Edits to a minibinder against a Rhizobium DUF6894 family protein

Target, a DUF6894 family protein from Rhizobium: MPRYYFNIVSNAATVVDPDGTELATIEDARGEAVKDARALMSQAVLSGKDISGRKIHICDEQGPLLLVVAFSETIKMAD

Starting binder, 79 residues: MSKVEKEFKEFLKSLSEEERKEFIEFLKSLKSPRDRNRAKRLVRTQYAILAEGDSPEAQEEANEASDLLEKIIDKLNNN

The two are predicted to dock like this:
Amino acid sequence: MPRYYFNIVSNAATVVDPDGTELATIEDARGEAVKDARALMSQAVLSGKDISGRKIHICDEQGPLLLVVAFSETIKMAD
Amino acid sequence: MSKVEKEFKEFLKSLSEEERKEFIEFLKSLKSPRDRNRAKRLVRTQYAILAEGDSPEAQEEANEASDLLEKIIDKLNNN
């Protein structure tokens, strides 16, 4: 089963994922990243912070960047 | 005791008895490597977000926080 790494990138730094997670497909990894982004934004809002400018870089064990999930694209404007 | 451990103990003291109980049961529920690695990613990123600036000390504290979380989960599941 492939192992995917979820590195969180801001303008100032990258929070590296050293562990990775075994998931069956890249689509599963995208879903995981969407859930992570929403959870982190929810907590940040409680602290008065907007982190929607961050992104998750999904890599596999071979190292190349496979997919980028922007925090802002995981939520939609309501009203 | 490390700074991160002291902050975690103070966090637990800030919770009501019911909130603390729910938090401990949540940690005990993290049995799969997928759930643990997700929890570790989230904690690491929350520490990095809450840090003022992106200093090497902030990155090290984020890593310590994720390591502490895993250590606590391991202890809870062995009791």

The site on the target combined an acidic patch (Asp17, Asp19, Glu32 and Asp36) with a nonpolar surface around Ile8, Val15, Ala39, Leu40 and Ile51. The binder met it mainly with helix 3. Binder Arg34, Arg38, Lys40, Arg41 and Arg44 formed salt bridges to the acidic patch, while Leu42, Thr45 and Ile49 lay against the nonpolar surface. Nothing was measured, and all structures and effects on binding were computed predictions.

The first mutant carried R44K and D54F, and was predicted to bind far more weakly than the starting design. Binder Arg44 had rested on target Val15 and Pro18 and paired with Asp19, while binder Asp54, in a loop, had touched target Ala12 and Ala13. The mutant could not be placed reliably on the target, so neither the shorter cation nor the bulky ring could be singled out. The starting design remained the current lead.

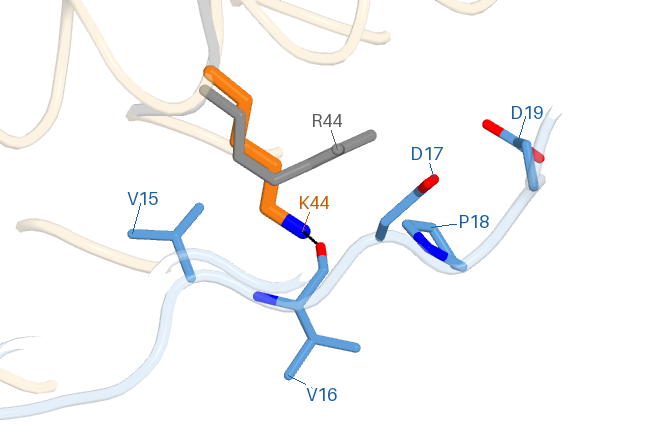
Binder edit R44K near target Val15, Pro18 and Asp19, with the old side chain gray, the new one orange and target residues blue. Throughout, dashed lines are the polar contacts of just the one model drawn; the discussion ignores those that don't recur across predictions.

R34N with R38Y was predicted to weaken binding. Binder Arg34 had paired with target Glu32 and lain across Thr21 and Leu23. Asparagine kept the Thr21 contact and hydrogen bonded to the backbone of target Glu22. Binder Tyr38 leaned on target Lys35 and Asp36 but lacked the arginine's salt bridge to Asp36, a residue that binder Leu42 also stopped touching. Neutral contacts were probably a poor exchange for charge pairing on this acidic surface.

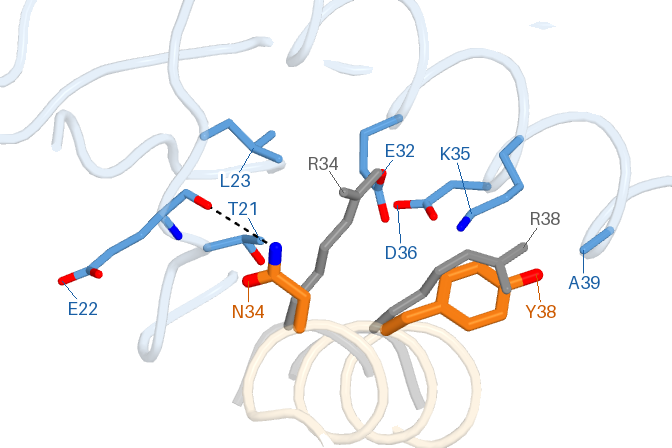
Binder edits R34N and R38Y near target Thr21, Glu22, Glu32, Lys35 and Asp36.

With Q46E and I49V, predicted binding was essentially unchanged, and the edits were not kept. Binder Ile49 had contacted target Ile51 and Arg54 and made a backbone hydrogen bond to Lys49, whereas the shorter valine only grazed Arg54. Binder position 46 stayed in marginal contact with target Gln43. New packing elsewhere, of binder Arg38 on target Lys35 and binder Gln59 on target Val16, may have offset the losses.

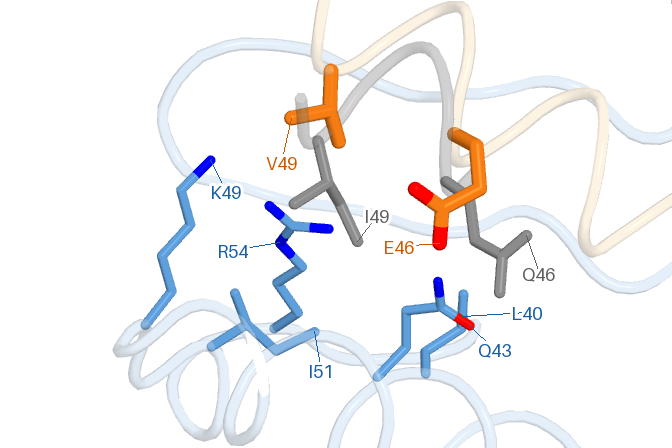
Binder edits I49V and Q46E near target Leu40, Gln43, Lys49, Ile51 and Arg54.

Q46A alone lowered predicted affinity. Binder Gln46 had only brushed target Leu40 and Gln43, and alanine retained just the faint contact with Leu40. So small a difference did not readily explain the result, although a side chain long enough to reach Gln43 may have been useful.

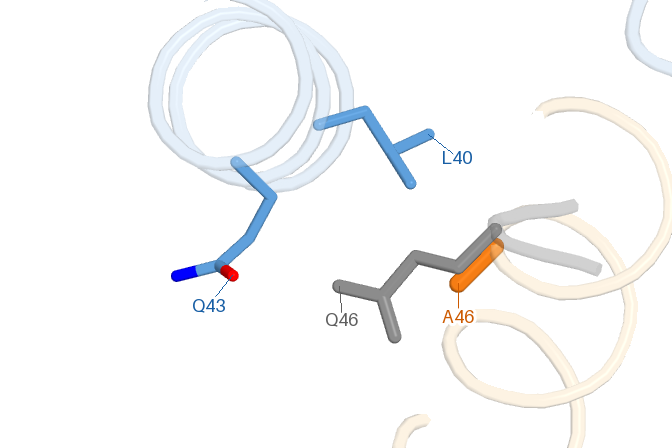
Binder edit Q46A near target Leu40 and Gln43.

The mutant with R34Y and L42V was predicted to bind more weakly than the current lead. Binder Tyr34 lay against target Thr21 and Glu32, but offered Glu32 a hydrogen bond in place of a salt bridge. Binder Leu42 had covered Asp36, Ala39 and Leu40 on the target helix, while valine scarcely reached Leu40. The lost charge, the lost packing or both could have been responsible.

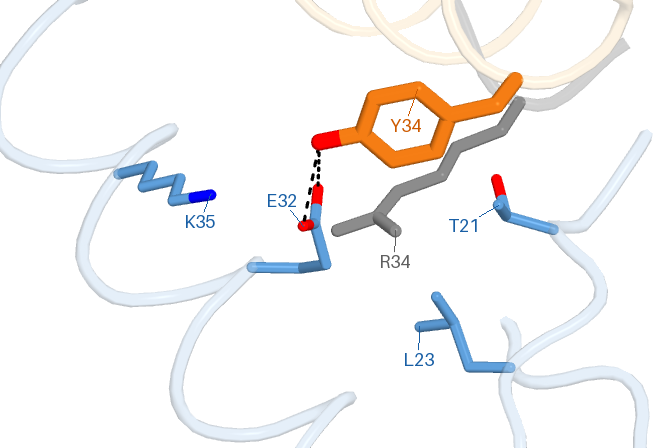
Binder edit R34Y near target Thr21, Leu23, Glu32 and Lys35.

Combining R34E with T45L sharply reduced predicted binding, and no dependable bound arrangement emerged. Judging from the old contacts, glutamate at binder position 34 would have faced target Glu32, turning attraction into repulsion. Binder Thr45 had already been in contact with target Ile8 and Leu40, so the larger leucine may have crowded them despite its suitable nonpolar character.

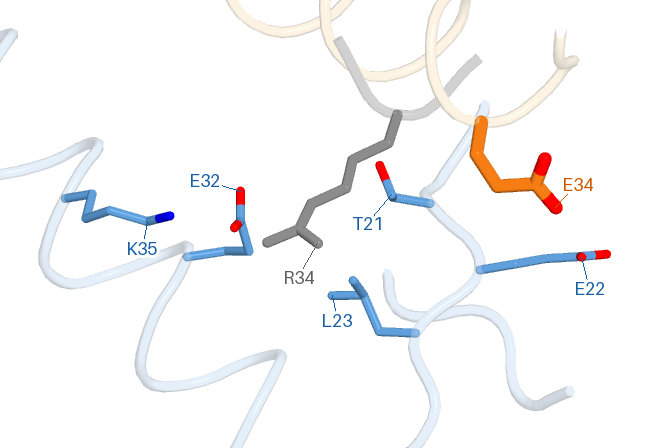
Binder edit R34E near target Thr21, Glu22, Leu23, Glu32 and Lys35.

R38Q and Q46I together left predicted affinity about the same, and the current lead stood. Binder Gln38 gave up the salt bridge to target Asp36 and only skimmed the target helix. Binder Ile46 settled against target Leu40 and Gln43, which glutamine had hardly reached. Better packing may have balanced the lost ion pair, or both changes may have mattered little.

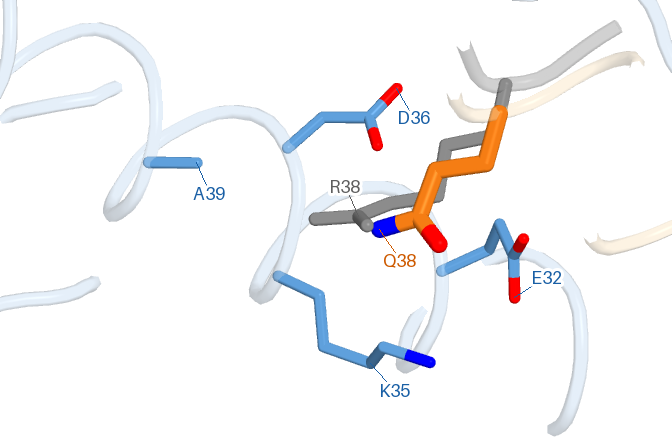
Binder edit R38Q near target Glu32, Lys35, Asp36 and Ala39.

For R41K with R44M, predicted affinity was much lower. Binder Arg41 had bridged target Glu32 and Asp36, hydrogen bonded to Thr21 and rested against Phe6 and Asp17. Lysine preserved the charge but lacked the flat guanidinium group that can donate hydrogen bonds in several directions. Methionine at binder position 44 could not form a salt bridge with target Asp19. Both were plausible causes, but the mutant's position on the target was too uncertain to examine.

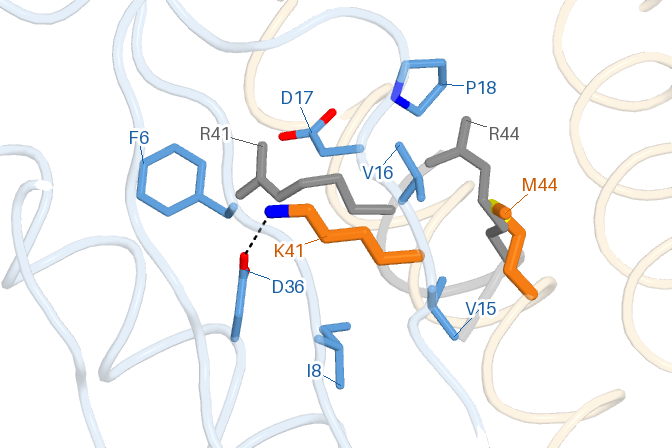
Binder edits R41K and R44M near target Phe6, Val15, Asp17, Pro18 and Asp36.

L50M with D54S made no appreciable difference to predicted binding and was not carried forward. Binder Met50, like the leucine, lay at the edge of contact with target Lys49. Binder Ser54 stayed against target Ala13 and hydrogen bonded to the backbone of Ala12. A small polar residue seemed able to stand in for aspartate at this loop contact.

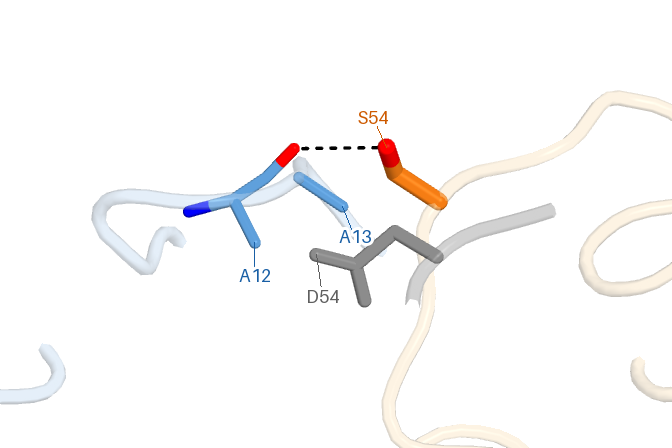
Binder edit D54S near target Ala12 and Ala13.

The single edit T45G was predicted to strengthen binding, and this mutant became the current lead. Where binder Thr45 had pressed on target Ile8 and Leu40, glycine made only glancing contact with them and with Val15. Binder Ile49 gained packing against target Leu40, while binder Asp54 lost its contact with target Ala13. Glycine usually costs helix stability, but removing the branched side chain may have let the helix seat better. That reading also fitted the poor result of the mutant containing T45L.

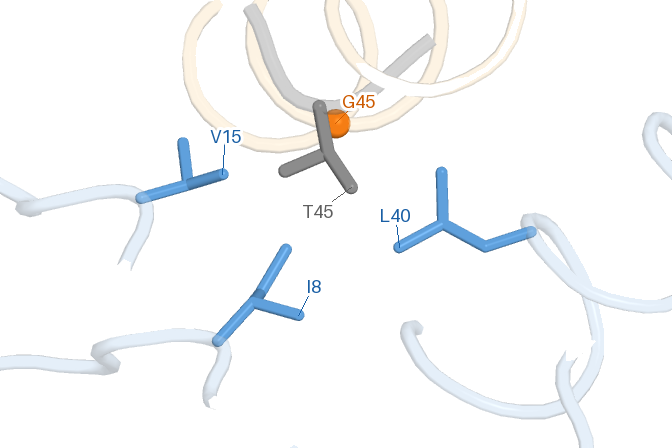
Binder edit T45G near target Ile8, Val15 and Leu40.

Adding R41L and L42F to this lead was predicted to weaken binding greatly. No trustworthy complex was obtained. Leucine at binder position 41 could supply neither the salt bridges to target Glu32 and Asp36 nor the hydrogen bond to Thr21, which made it a likely cause. The effect of the phenylalanine could not be separated in this pair.

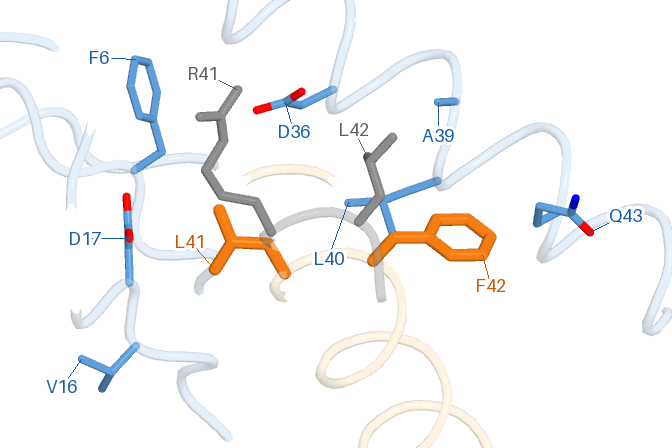
Binder edits R41L and L42F near target Phe6, Asp17, Asp36, Ala39, Leu40 and Gln43.

When L42F was paired with N63M, predicted affinity increased, and both edits joined T45G in the current lead. Binder Phe42 kept leucine's contacts with target Ala39 and Leu40 and reached Gln43 instead of Asp36. On binder helix 4, Asn63 had hardly met target Val16, whereas the longer, nonpolar methionine lay against Val16 and Pro18. Binder Arg38 lost its salt bridge to target Asp36, and binder Gln59 lost a hydrogen bond to the target Val16 backbone. Broader nonpolar packing apparently outweighed those losses, though neither edit could be credited alone.

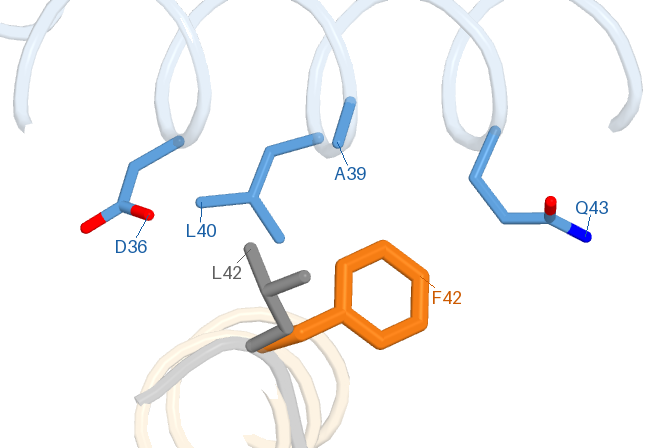
Binder edit L42F near target Asp36, Ala39, Leu40 and Gln43.

The mutant carrying R41I and A48E was predicted to bind far more weakly, and its placement was unresolved. Isoleucine removed the polar network of binder Arg41. Binder Ala48 had sat just within reach of target Val15 and Arg54, where glutamate might have found a charge partner but might also have lacked room. The repeated large losses on replacing Arg41 implicated that residue, although a second edit was present each time.

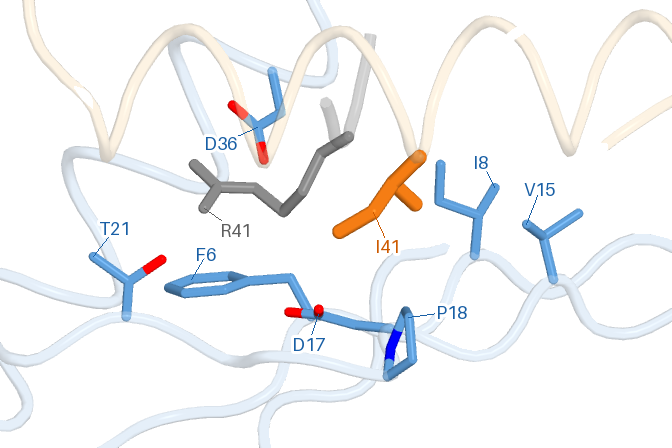
Binder edit R41I near target Phe6, Asp17, Thr21 and Asp36.

With R34D and L50S, predicted affinity decreased. Binder Asp34 lost the arginine's pairing with target Glu32 and its packing on Leu23. It found a salt bridge to target Arg3 and a hydrogen bond to the Glu22 backbone, but also came close to the negative charge of Glu22. Binder Arg41 lost packing on target Asp17, while binder Ser50 remained peripheral. The new ion pair seemed insufficient to compensate for placing an acid among acids.

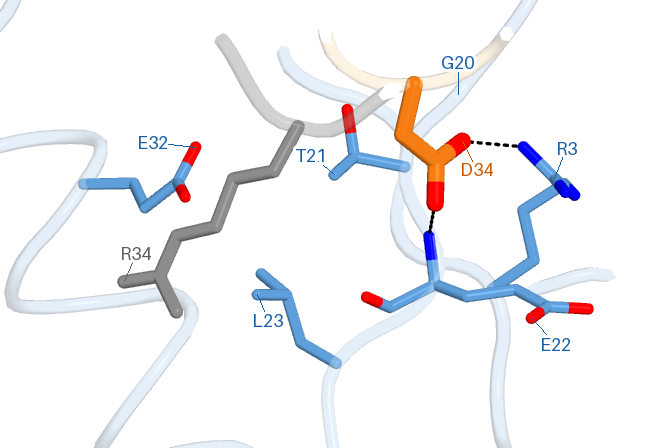
Binder edit R34D near target Arg3, Thr21, Glu22, Leu23 and Glu32.

K40R with Q59G gave a much lower predicted affinity. Binder Arg40 preserved the salt bridge to target Asp19, and binder Gly59 gave up only slight contacts with target Ala13 and Thr14. A salt bridge from binder Glu52 to target Lys49 also disappeared. These changes did not clearly account for so large a drop. Glycine may have destabilized helix 4, but that remained a guess.

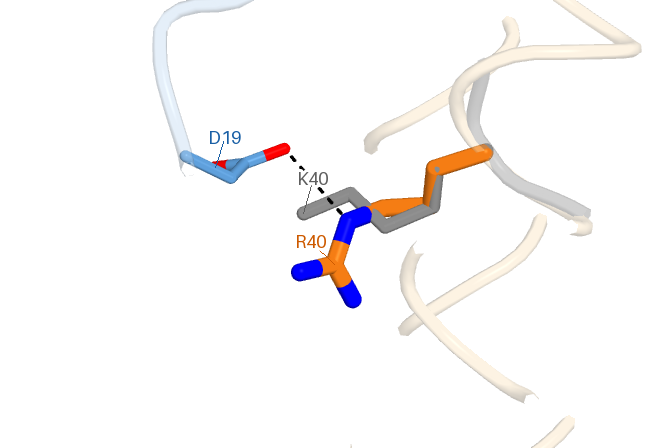
Binder edit K40R near target Asp19.

The mutant with Q46L and L50K was predicted to bind more tightly and became the current lead. Binder Leu46 rested on target Gln43, as glutamine had by this stage, and binder Lys50 was as loosely associated with target Lys49 as leucine had been. Binder Arg44 lost its packing on target Pro18. The contacts did not explain the gain. Leucine's nonpolar surface and preference for helices may have helped at position 46, as may a polar residue at the interface edge at position 50.

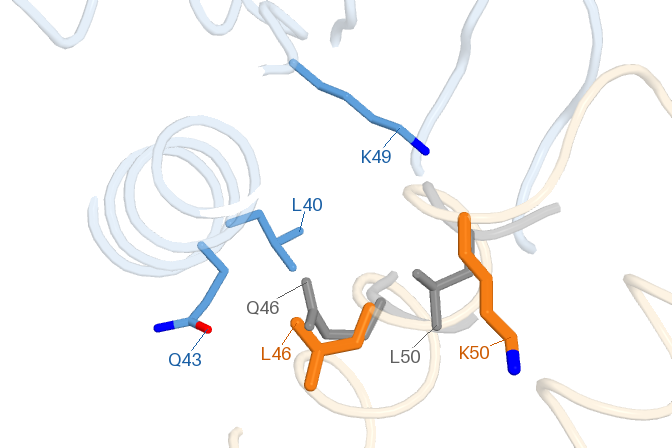
Binder edits Q46L and L50K near target Leu40, Gln43 and Lys49.

R44Q on its own reduced predicted binding and was not kept. In the current lead, binder Arg44 paired with target Asp17 and Asp19. Glutamine stayed against target Val15 and hydrogen bonded to the Val16 backbone, but the salt bridges were gone, and binder Met63 slipped off Val16. This suggested that a neutral hydrogen bond donor could not replace arginine beside the acidic loop.

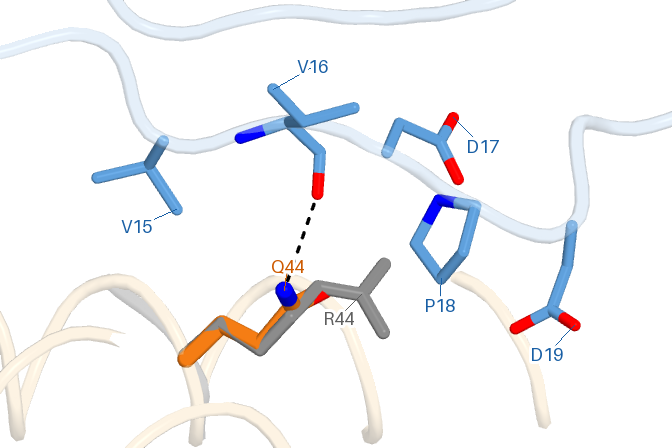
Binder edit R44Q near target Val15, Val16, Asp17 and Asp19.

The best design overall carried L42F, T45G, Q46L, L50K and N63M. Its interface was modelled with confidence, and its predicted affinity was far higher than that of the starting design.

Final binder: MSKVEKEFKEFLKSLSEEERKEFIEFLKSLKSPRDRNRAKRFVRGLYAIKAEGDSPEAQEEAMEASDLLEKIIDKLNNN

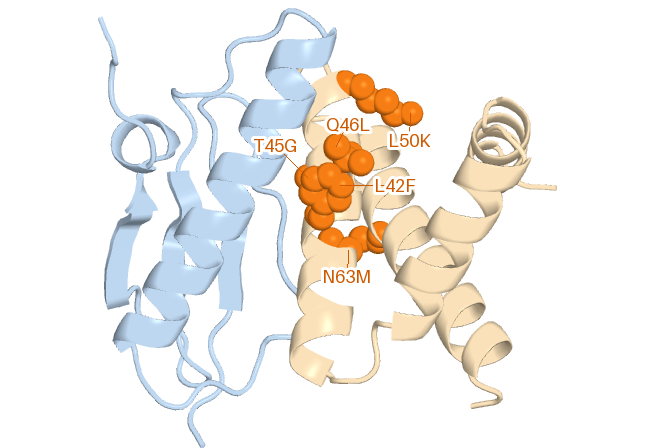
The whole final complex, with the target pale blue, the binder pale orange and side chains that differ from the start as orange spheres.

Taken together, the predictions favored a helix presenting positive charges to the target's acidic patch and nonpolar side chains to the surface beside it. They favored binder Arg41 between target Glu32 and Asp36, binder Arg44 beside target Asp17 and Asp19, and binder Arg34 beside target Glu32, although only Arg44 was tested alone. Binder Lys40 also paired with target Asp19, while Arg38 appeared more replaceable.

On the nonpolar side, the predictions favored glycine at binder position 45, facing target Ile8 and Leu40, with larger residues around it. Binder Phe42 and Leu46 covered the target helix from Ala39 to Gln43, binder Ile49 met target Leu40, Ala44 and Ile51, and binder Met63 extended the interface to target Val16 and Pro18. Binder positions 50 and 54 tolerated some variation. The changes to avoid, inferred mostly from paired edits, were replacing Arg41 or Arg44, removing or reversing the charge at 34, adding bulk at 45, trimming 42 to valine or 46 to alanine, and combining K40R with Q59G.